# Interface substitutions in a minibinder against mitochondrial glutaredoxin-2

Target, glutaredoxin-2: MGSQESLKKARTLIESEISKNKVQVFSKTYCPYCKMAKDALKAAGIDYNVMELDNRSDGSAIQDVLKEMTGARSVPRVFINGKCIGGGSETKALQVQGKLVQMVNAS

Starting binder, 66 residues: SKYFMKALKKLSYAIADKDKKEIKKVFEEYRKKEGLSKKEAMNLFYKKLKDDLESIGEYFKKVVNQ

Co-folded model of the target and the binder:
């Protein structure tokens, strides 16, 4: 009933967030891997926007669309310049390699 | 609830550390405080953990069933 409409609204929201924010993190407040991703971005001196999906009524619909868009429903989902770079482990690996800043500054 | 979310956070971090002792401690403290059966409490936490999918929820189930 509302699933098609909910997914359409969630897709519009995700596309808006990843378009207007150079770095967008989809997260849950209780998730240690989400903290790992945020800490890696902070360590690189990178500002990021965060959406805490466990604080939203549409959180599950957002995760469903993220699965469609990226292949994974799990948080975190990290986007740099509109492109998914992966989750917490991937973000941390890029931070360790010193690559996060170049990715943010690439166009 | 607020108490459940605190327990869920503690549990999630213990799972990430693979700290079996802490996992069981947090789980049993919550279960006893709320007056829940093992199955009831396990299902509540598993429902939330499954959004991370794969090994987190399954590792939790494995540890508390030992």
């Amino acid at each position: 009933m509302g699933s098609q409409e909910s997914l359409k609204k969630a897709r519009t929201l995700i596309e808006s967030e990843i378009s207007k924010n150079k770095v967008q993190v989809f997260s849950k407040t209780y998730c240690p891997y989400c903290k790992m991703a945020k800490d890696a971005l902070k360590a690189a001196g990178i500002d990021y926007n965060v959406m805490e999906l466990d604080n939203r009524s549409d959180g599950s619909a957002i995760q469903d669309v993220l699965k469609e868009m990226t292949g994974a429903r799990s948080v975190p989902r990290v986007f740099i310049n509109g492109k998914c770079i992966g989750g917490g482990s991937e973000t941390k690996a890029l931070q360790v390699q010193g690559k996060l800043v170049q990715m943010v500054n690439a166009s | 609830s607020k108490y459940f979310m605190k327990a869920l956070k503690k549990l999630s971090y213990a799972i990430a550390d693979k700290d079996k002792k802490e996992i069981k401690k947090v789980f049993e403290e919550y279960r006893k405080k709320e007056g829940l059966s093992k199955k009831e409490a396990m299902n509540l936490f598993y429902k939330k953990l499954k959004d991370d999918l794969e090994s987190i929820g399954e590792y939790f189930k494995k540890v508390v069933n030992q």

The target site comprises the loop residues Lys28, Tyr30, Cys31, Arg73, Ser74 and Val75 and the helical residues Pro32, Tyr33, Lys35 and Gln63. All structures and effects on binding are computed estimates, not measurements.

In helix 1 of the starting binder, Met5, Leu8 and Lys9 lie against target Tyr30, while Ser12, Tyr13 and Ala16 cover target Pro32. In helix 3, Lys48 makes a backbone hydrogen bond with target Tyr30, and Asp51 forms a salt bridge with target Arg73. Ile56 in helix 4 meets target Tyr33. Each variant alters the baseline, meaning the best binder so far.

## Helices 1 and 3 and the loop at position 53

The predicted outcome of Y13F/D51Y/L53F for engagement of the target is a loss. The variant cannot be placed reliably. Removing the charge that pairs binder Asp51 with target Arg73 is one plausible cause.

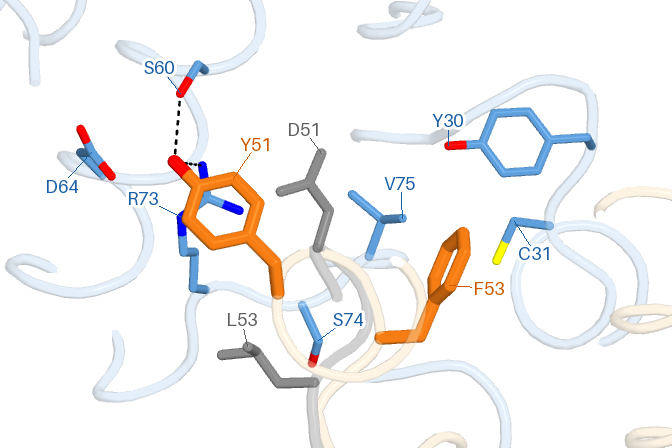
D51Y/L53F near target Tyr30, Arg73 and Ser74, with old side chains gray, new ones orange and target residues blue. Dashes in these pictures mark polar contacts in a single prediction; a bond that most other predictions lack is treated as absent in the text.

K9F/K48S/D52S is expected to weaken binding. No dependable complex emerges. All three replaced residues border target Tyr30, Asp52 only marginally, so the surroundings of that ring may be disturbed.

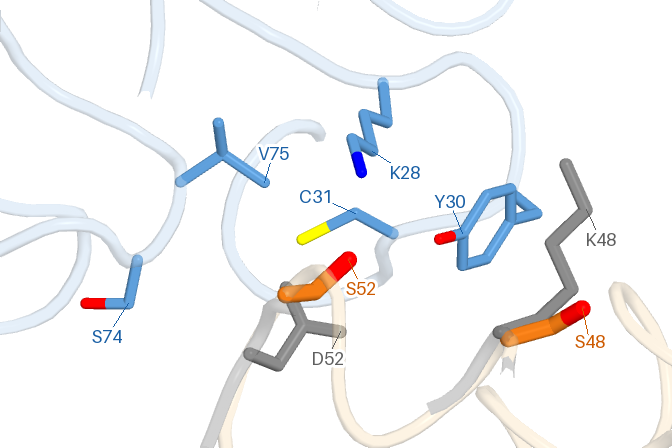
D52S/K48S superposed on the baseline pose, near target Lys28, Tyr30 and Val75.

L8R/K48R/D51Q gives what is modelled as a poorer binder than the baseline. Its placement is uncertain, perhaps because a charge replaces the leucine against target Tyr30 and glutamine cannot keep the salt bridge to target Arg73.

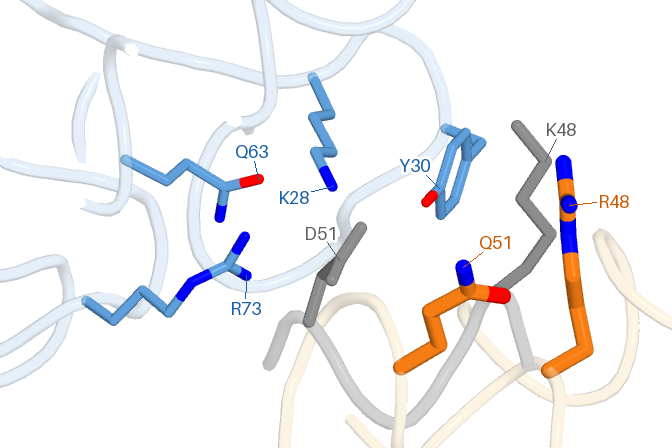
D51Q/K48R with target Lys28, Tyr30, Gln63 and Arg73.

The computed outcome of K39E/L53N is an improvement, and this variant becomes the baseline. Binder Leu53 has no lasting target contact, whereas Asn53 rests against target Ser74. A small polar side chain probably suits this polar loop. Position 39 stays off the interface, though its charge reversal could also contribute.

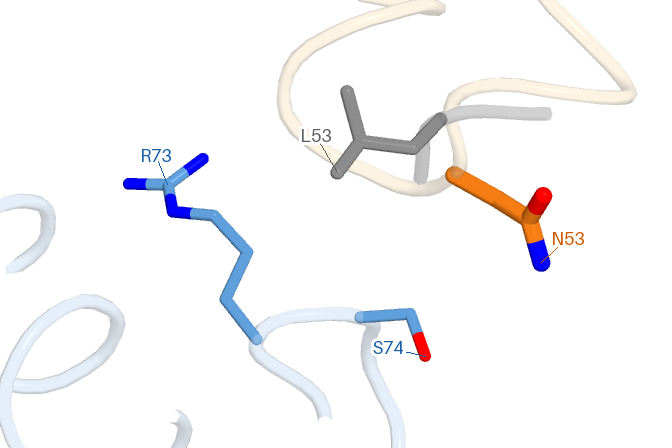
L53N beside target Arg73 and Ser74.

The predicted consequence of L8W/D51W is greatly weakened binding. In the baseline, Asp51 pairs with target Lys28 and Arg73 and makes backbone hydrogen bonds with target Gln63 and Arg73. The variant has no trustworthy pose, which may reflect the lost charge, crowding of target Tyr30 by Trp8, or both.

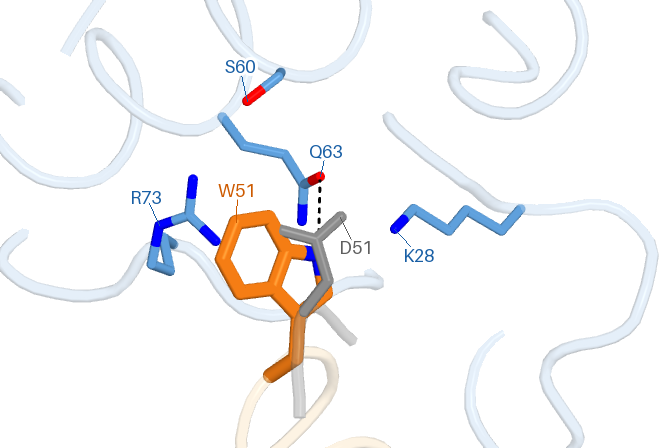
D51W among target Lys28, Ser60, Gln63 and Arg73.

## The target surface from Tyr30 to Tyr33

With S12F/N43D/L49F, the binder is expected to surpass the baseline, and all three substitutions are carried forward. Ser12 by now only grazes target Tyr30 and Pro32, while Phe12 spans Tyr30, Cys31, Pro32 and Tyr33. Covering this largely nonpolar patch is the likeliest benefit, although indirect effects from positions 43 and 49 cannot be excluded. Binder Asp52 trades target Tyr30 for Gln63, with which Asp51 loses its backbone bond.

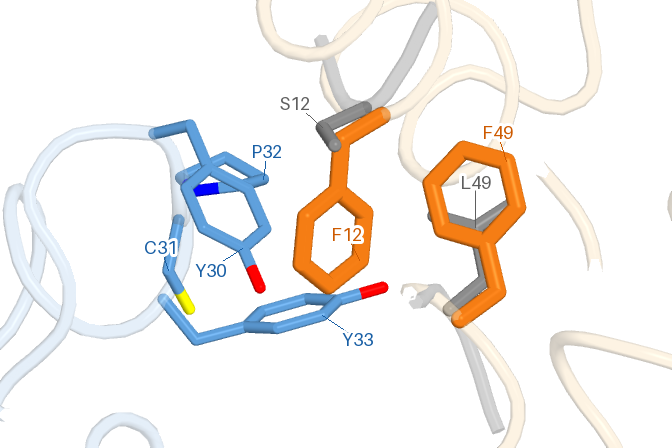
S12F/L49F with target Tyr30, Cys31, Pro32 and Tyr33.

The modelled outcome of L8Y/F12Y/I56A is improved engagement, making this the new baseline. Positions 8 and 12 keep their partners, and position 56 has no stable contact before or after. Binder Lys48 and Asp52 gain hydrogen bonds to target Tyr30, and Asp51 regains target Gln63 as Asp52 releases it. The benefit may therefore lie in how neighbouring residues settle.

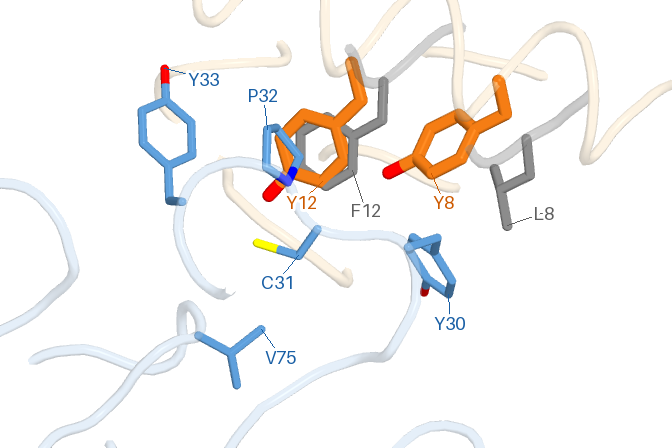
F12Y/L8Y beside target Tyr30, Pro32 and Tyr33.

Y12E/Y13N/D51T is predicted to weaken binding severely. No convincing arrangement is found. The binder gives up the rings over target Pro32 along with the carboxylate between target Lys28 and Arg73, probably undermining nonpolar and ionic contacts at once.

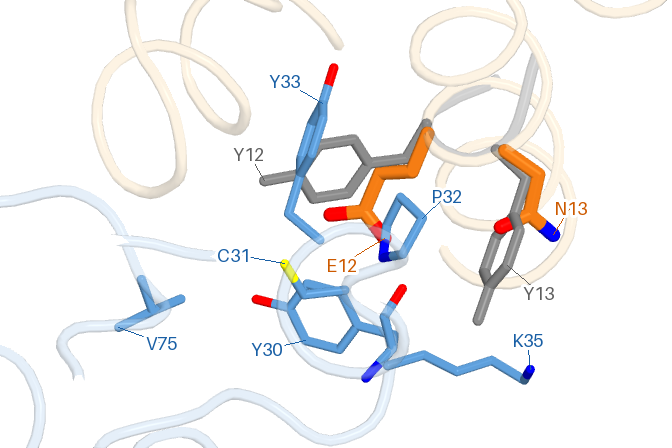
Y12E/Y13N superposed on the baseline pose, near target Pro32, Tyr33 and Lys35.

M5F/A16F/N53S is computed to be about level with the baseline and is not retained. Phe5 meets target Tyr30 as methionine does, and Phe16 extends beyond target Pro32 and Tyr33 to Met36. However, Ser53 only brushes target Ser74, and Asp51 loses its backbone bond with target Arg73. Gains and losses may cancel.

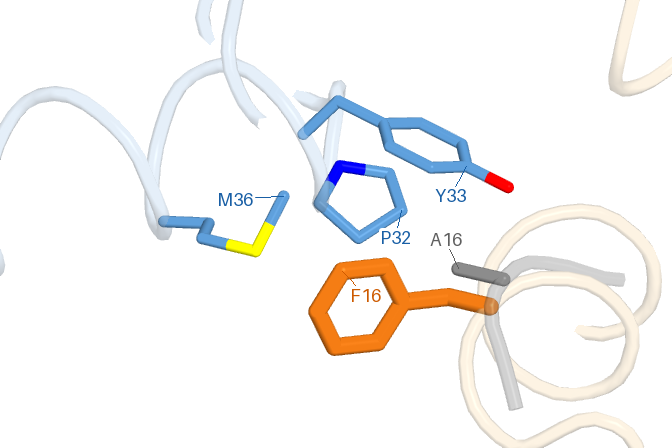
A16F with target Pro32, Tyr33 and Met36.

The expected outcome of M5I/Y8N/Y12S is a large loss. The binder no longer docks reliably. All three original side chains lie against target Tyr30, and small polar residues at positions 8 and 12 presumably leave too little surface to cover it.

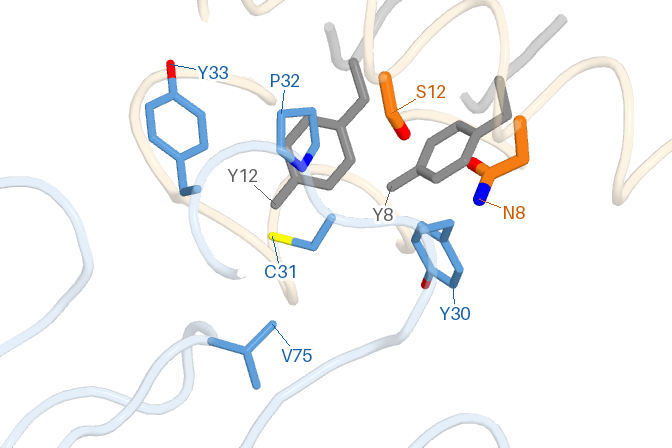
Y12S/Y8N near target Tyr30, Cys31 and Pro32.

The modelled consequence of I15L/A16F/D52E is weakened binding. Glu52 keeps the aspartate's links to target Lys28 and Tyr30, and Phe16 again reaches target Met36, but Leu15 loses a marginal contact with target Tyr33. Binder Tyr12 also leaves target Tyr30, and Asp51 releases target Lys28 and Gln63. The longer acid may displace its neighbours, though its effect is not isolated.

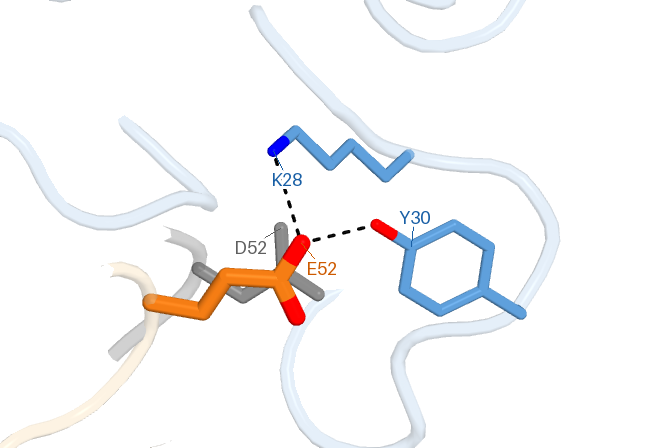
D52E beside target Lys28 and Tyr30.

Y12F alone yields a better predicted binder and is adopted. The ring still covers target Tyr30 through Tyr33, and the new contacts arise elsewhere. Binder Asn53 meets target Tyr33 and hydrogen-bonds to the backbone of target Val75, while binder Glu54 gains a backbone bond with target Ser74. Removing the hydroxyl apparently lets this segment settle closer.

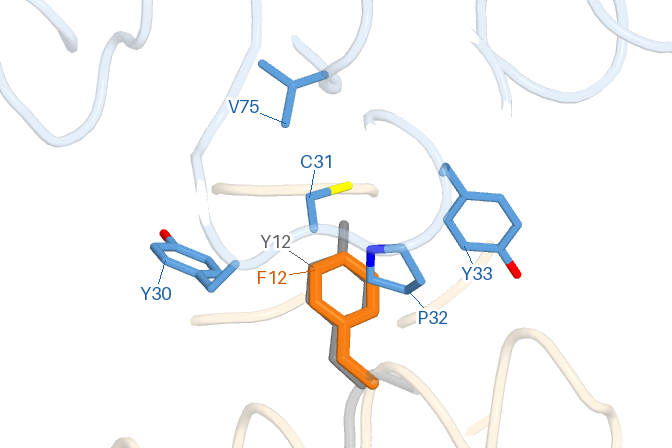
Y12F with target Tyr30, Pro32, Tyr33 and Val75.

## The polar contacts and the rim around Tyr30

The computed outcome of D52R/N53H/E54N is a steep loss of engagement. Baseline Asp52 forms a salt bridge with target Lys28, hydrogen-bonds to target Tyr30 and pairs backbone to backbone with target Val75. The variant lacks a credible pose. Arginine would plausibly repel Lys28, and the other substitutions may disturb the fit at target Ser74.

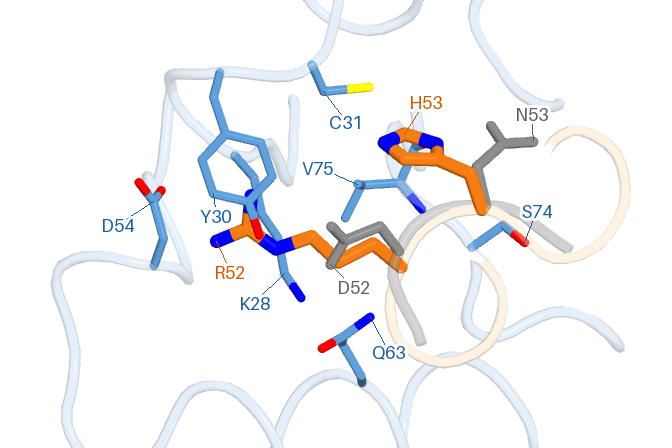
D52R/N53H superposed on the baseline pose, near target Lys28, Tyr30, Ser74 and Val75.

Y8Q/Y13S/N53D is expected to weaken binding sharply. The binder's position becomes uncertain. The rings facing target Tyr30 and Pro32 are removed, and aspartate, unlike asparagine, cannot donate a side-chain hydrogen bond, which may matter beside the backbone of target Val75.

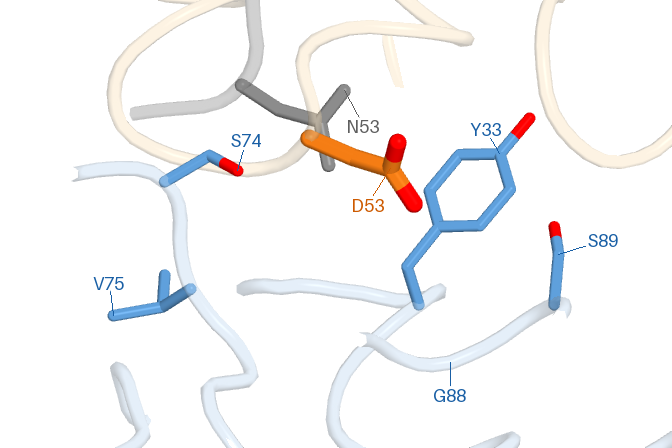
N53D near target Tyr33, Ser74 and Val75.

Y13W/D51W gives a poorer predicted binder than the baseline. Trp13 keeps target Pro32 and adds Lys35, while Trp51 lies against target Ser60, Gln63 and Arg73 and hydrogen-bonds to Gln63. This added surface seems not to repay the lost salt bridges to target Lys28 and Arg73.

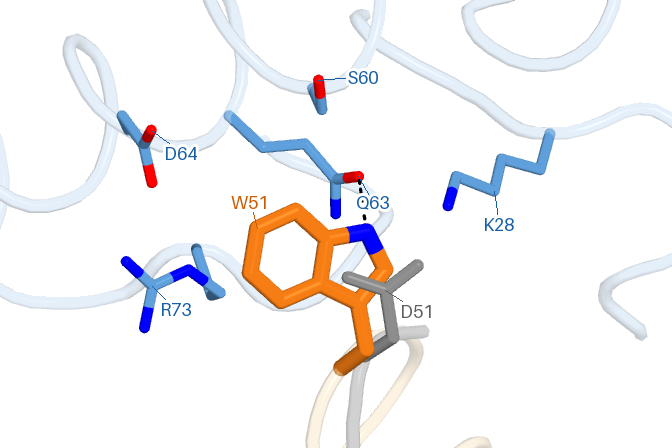
D51W with target Lys28, Ser60, Gln63 and Arg73.

The modelled outcome of D52L is a major loss. This substitution alone leaves no well-defined complex. Leucine is close to aspartate in size but can neither pair with target Lys28 nor hydrogen-bond through its side chain to target Tyr30, suggesting that the carboxylate is what matters.

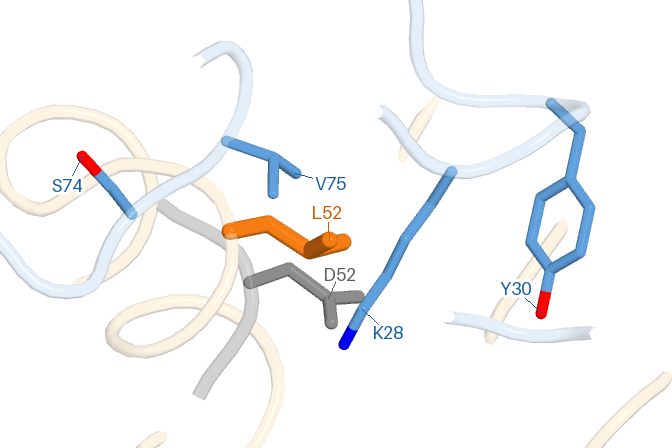
D52L among target Lys28, Tyr30, Ser74 and Val75.

The predicted consequence of Y8L is much weaker binding. Leucine still touches target Tyr30, and only the backbone bond between binder Asp51 and target Arg73 disappears, so the contacts do not fully explain the size of the drop. The reversion does support Tyr8 as a source of the earlier gain from L8Y/F12Y/I56A.

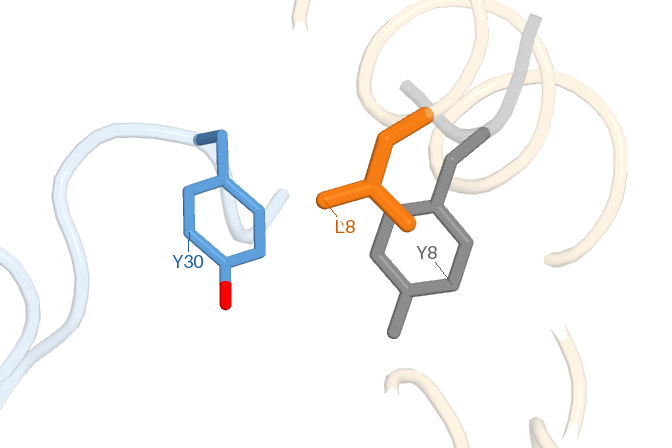
Y8L beside target Tyr30.

With Y13L/D51K/E54D, the binder is expected to fall below the baseline. Leu13 still meets target Pro32, and binder positions 51 and 54 keep their backbone hydrogen bonds. Lys51, however, forfeits the salt bridges and brings a positive charge near target Lys28 and Arg73, the most likely cause.

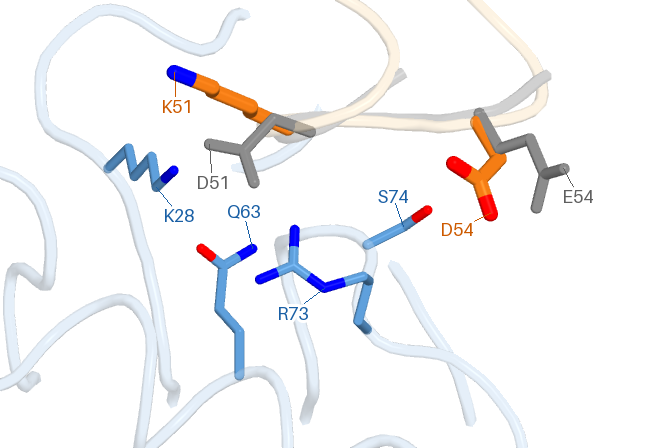
D51K/E54D with target Lys28, Gln63, Arg73 and Ser74.

The computed outcome of K9R is essentially no change, and the baseline stands. Either side chain leans on target Tyr30, presumably through a similar aliphatic stem.

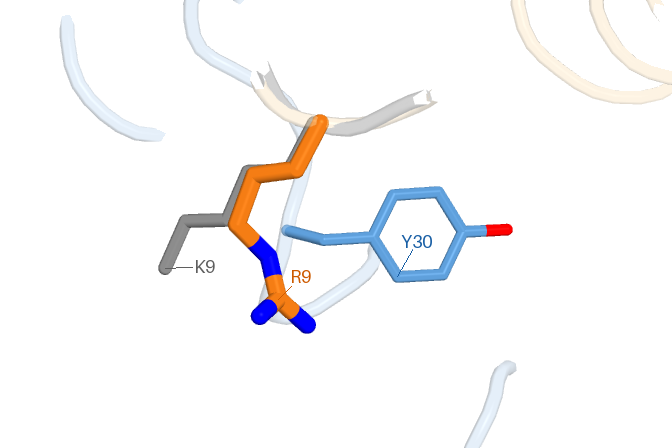
K9R beside target Tyr30.

## The interface as a whole

The best design is the Y12F variant, which differs from the start by L8Y/S12F/K39E/N43D/L49F/L53N/I56A. It is predicted to bind far better than the starting binder, and its interface is modelled with confidence.

Final binder: SKYFMKAYKKLFYAIADKDKKEIKKVFEEYRKKEGLSKEEAMDLFYKKFKDDNESAGEYFKKVVNQ

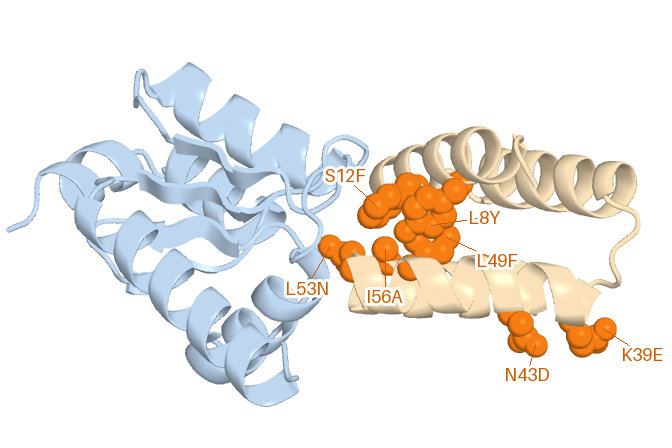
The final complex, with the target pale blue, the binder pale orange and side chains that differ from the start as orange spheres.

The predictions favor aromatic cover over target Tyr30 through Tyr33. At binder position 8, tyrosine is strongly preferred to leucine, and at position 12, phenylalanine is preferred to tyrosine. Met5, Lys9, Tyr13 and Ala16 complete this face, where arginine at 9 and phenylalanine at 5 and 16 appear tolerated without clear benefit.

They also favor short polar side chains alongside: Asp52 for target Lys28 and Tyr30, Asp51 for target Lys28 and Arg73, and Asn53 for target Tyr33, Ser74 and Val75. The evidence is most direct for Asp52, since positions 51 and 53 change only together with others. The models disfavor removing or reversing either negative charge, exchanging salt bridges for bulk, and replacing the rings of helix 1 with small polar or charged residues.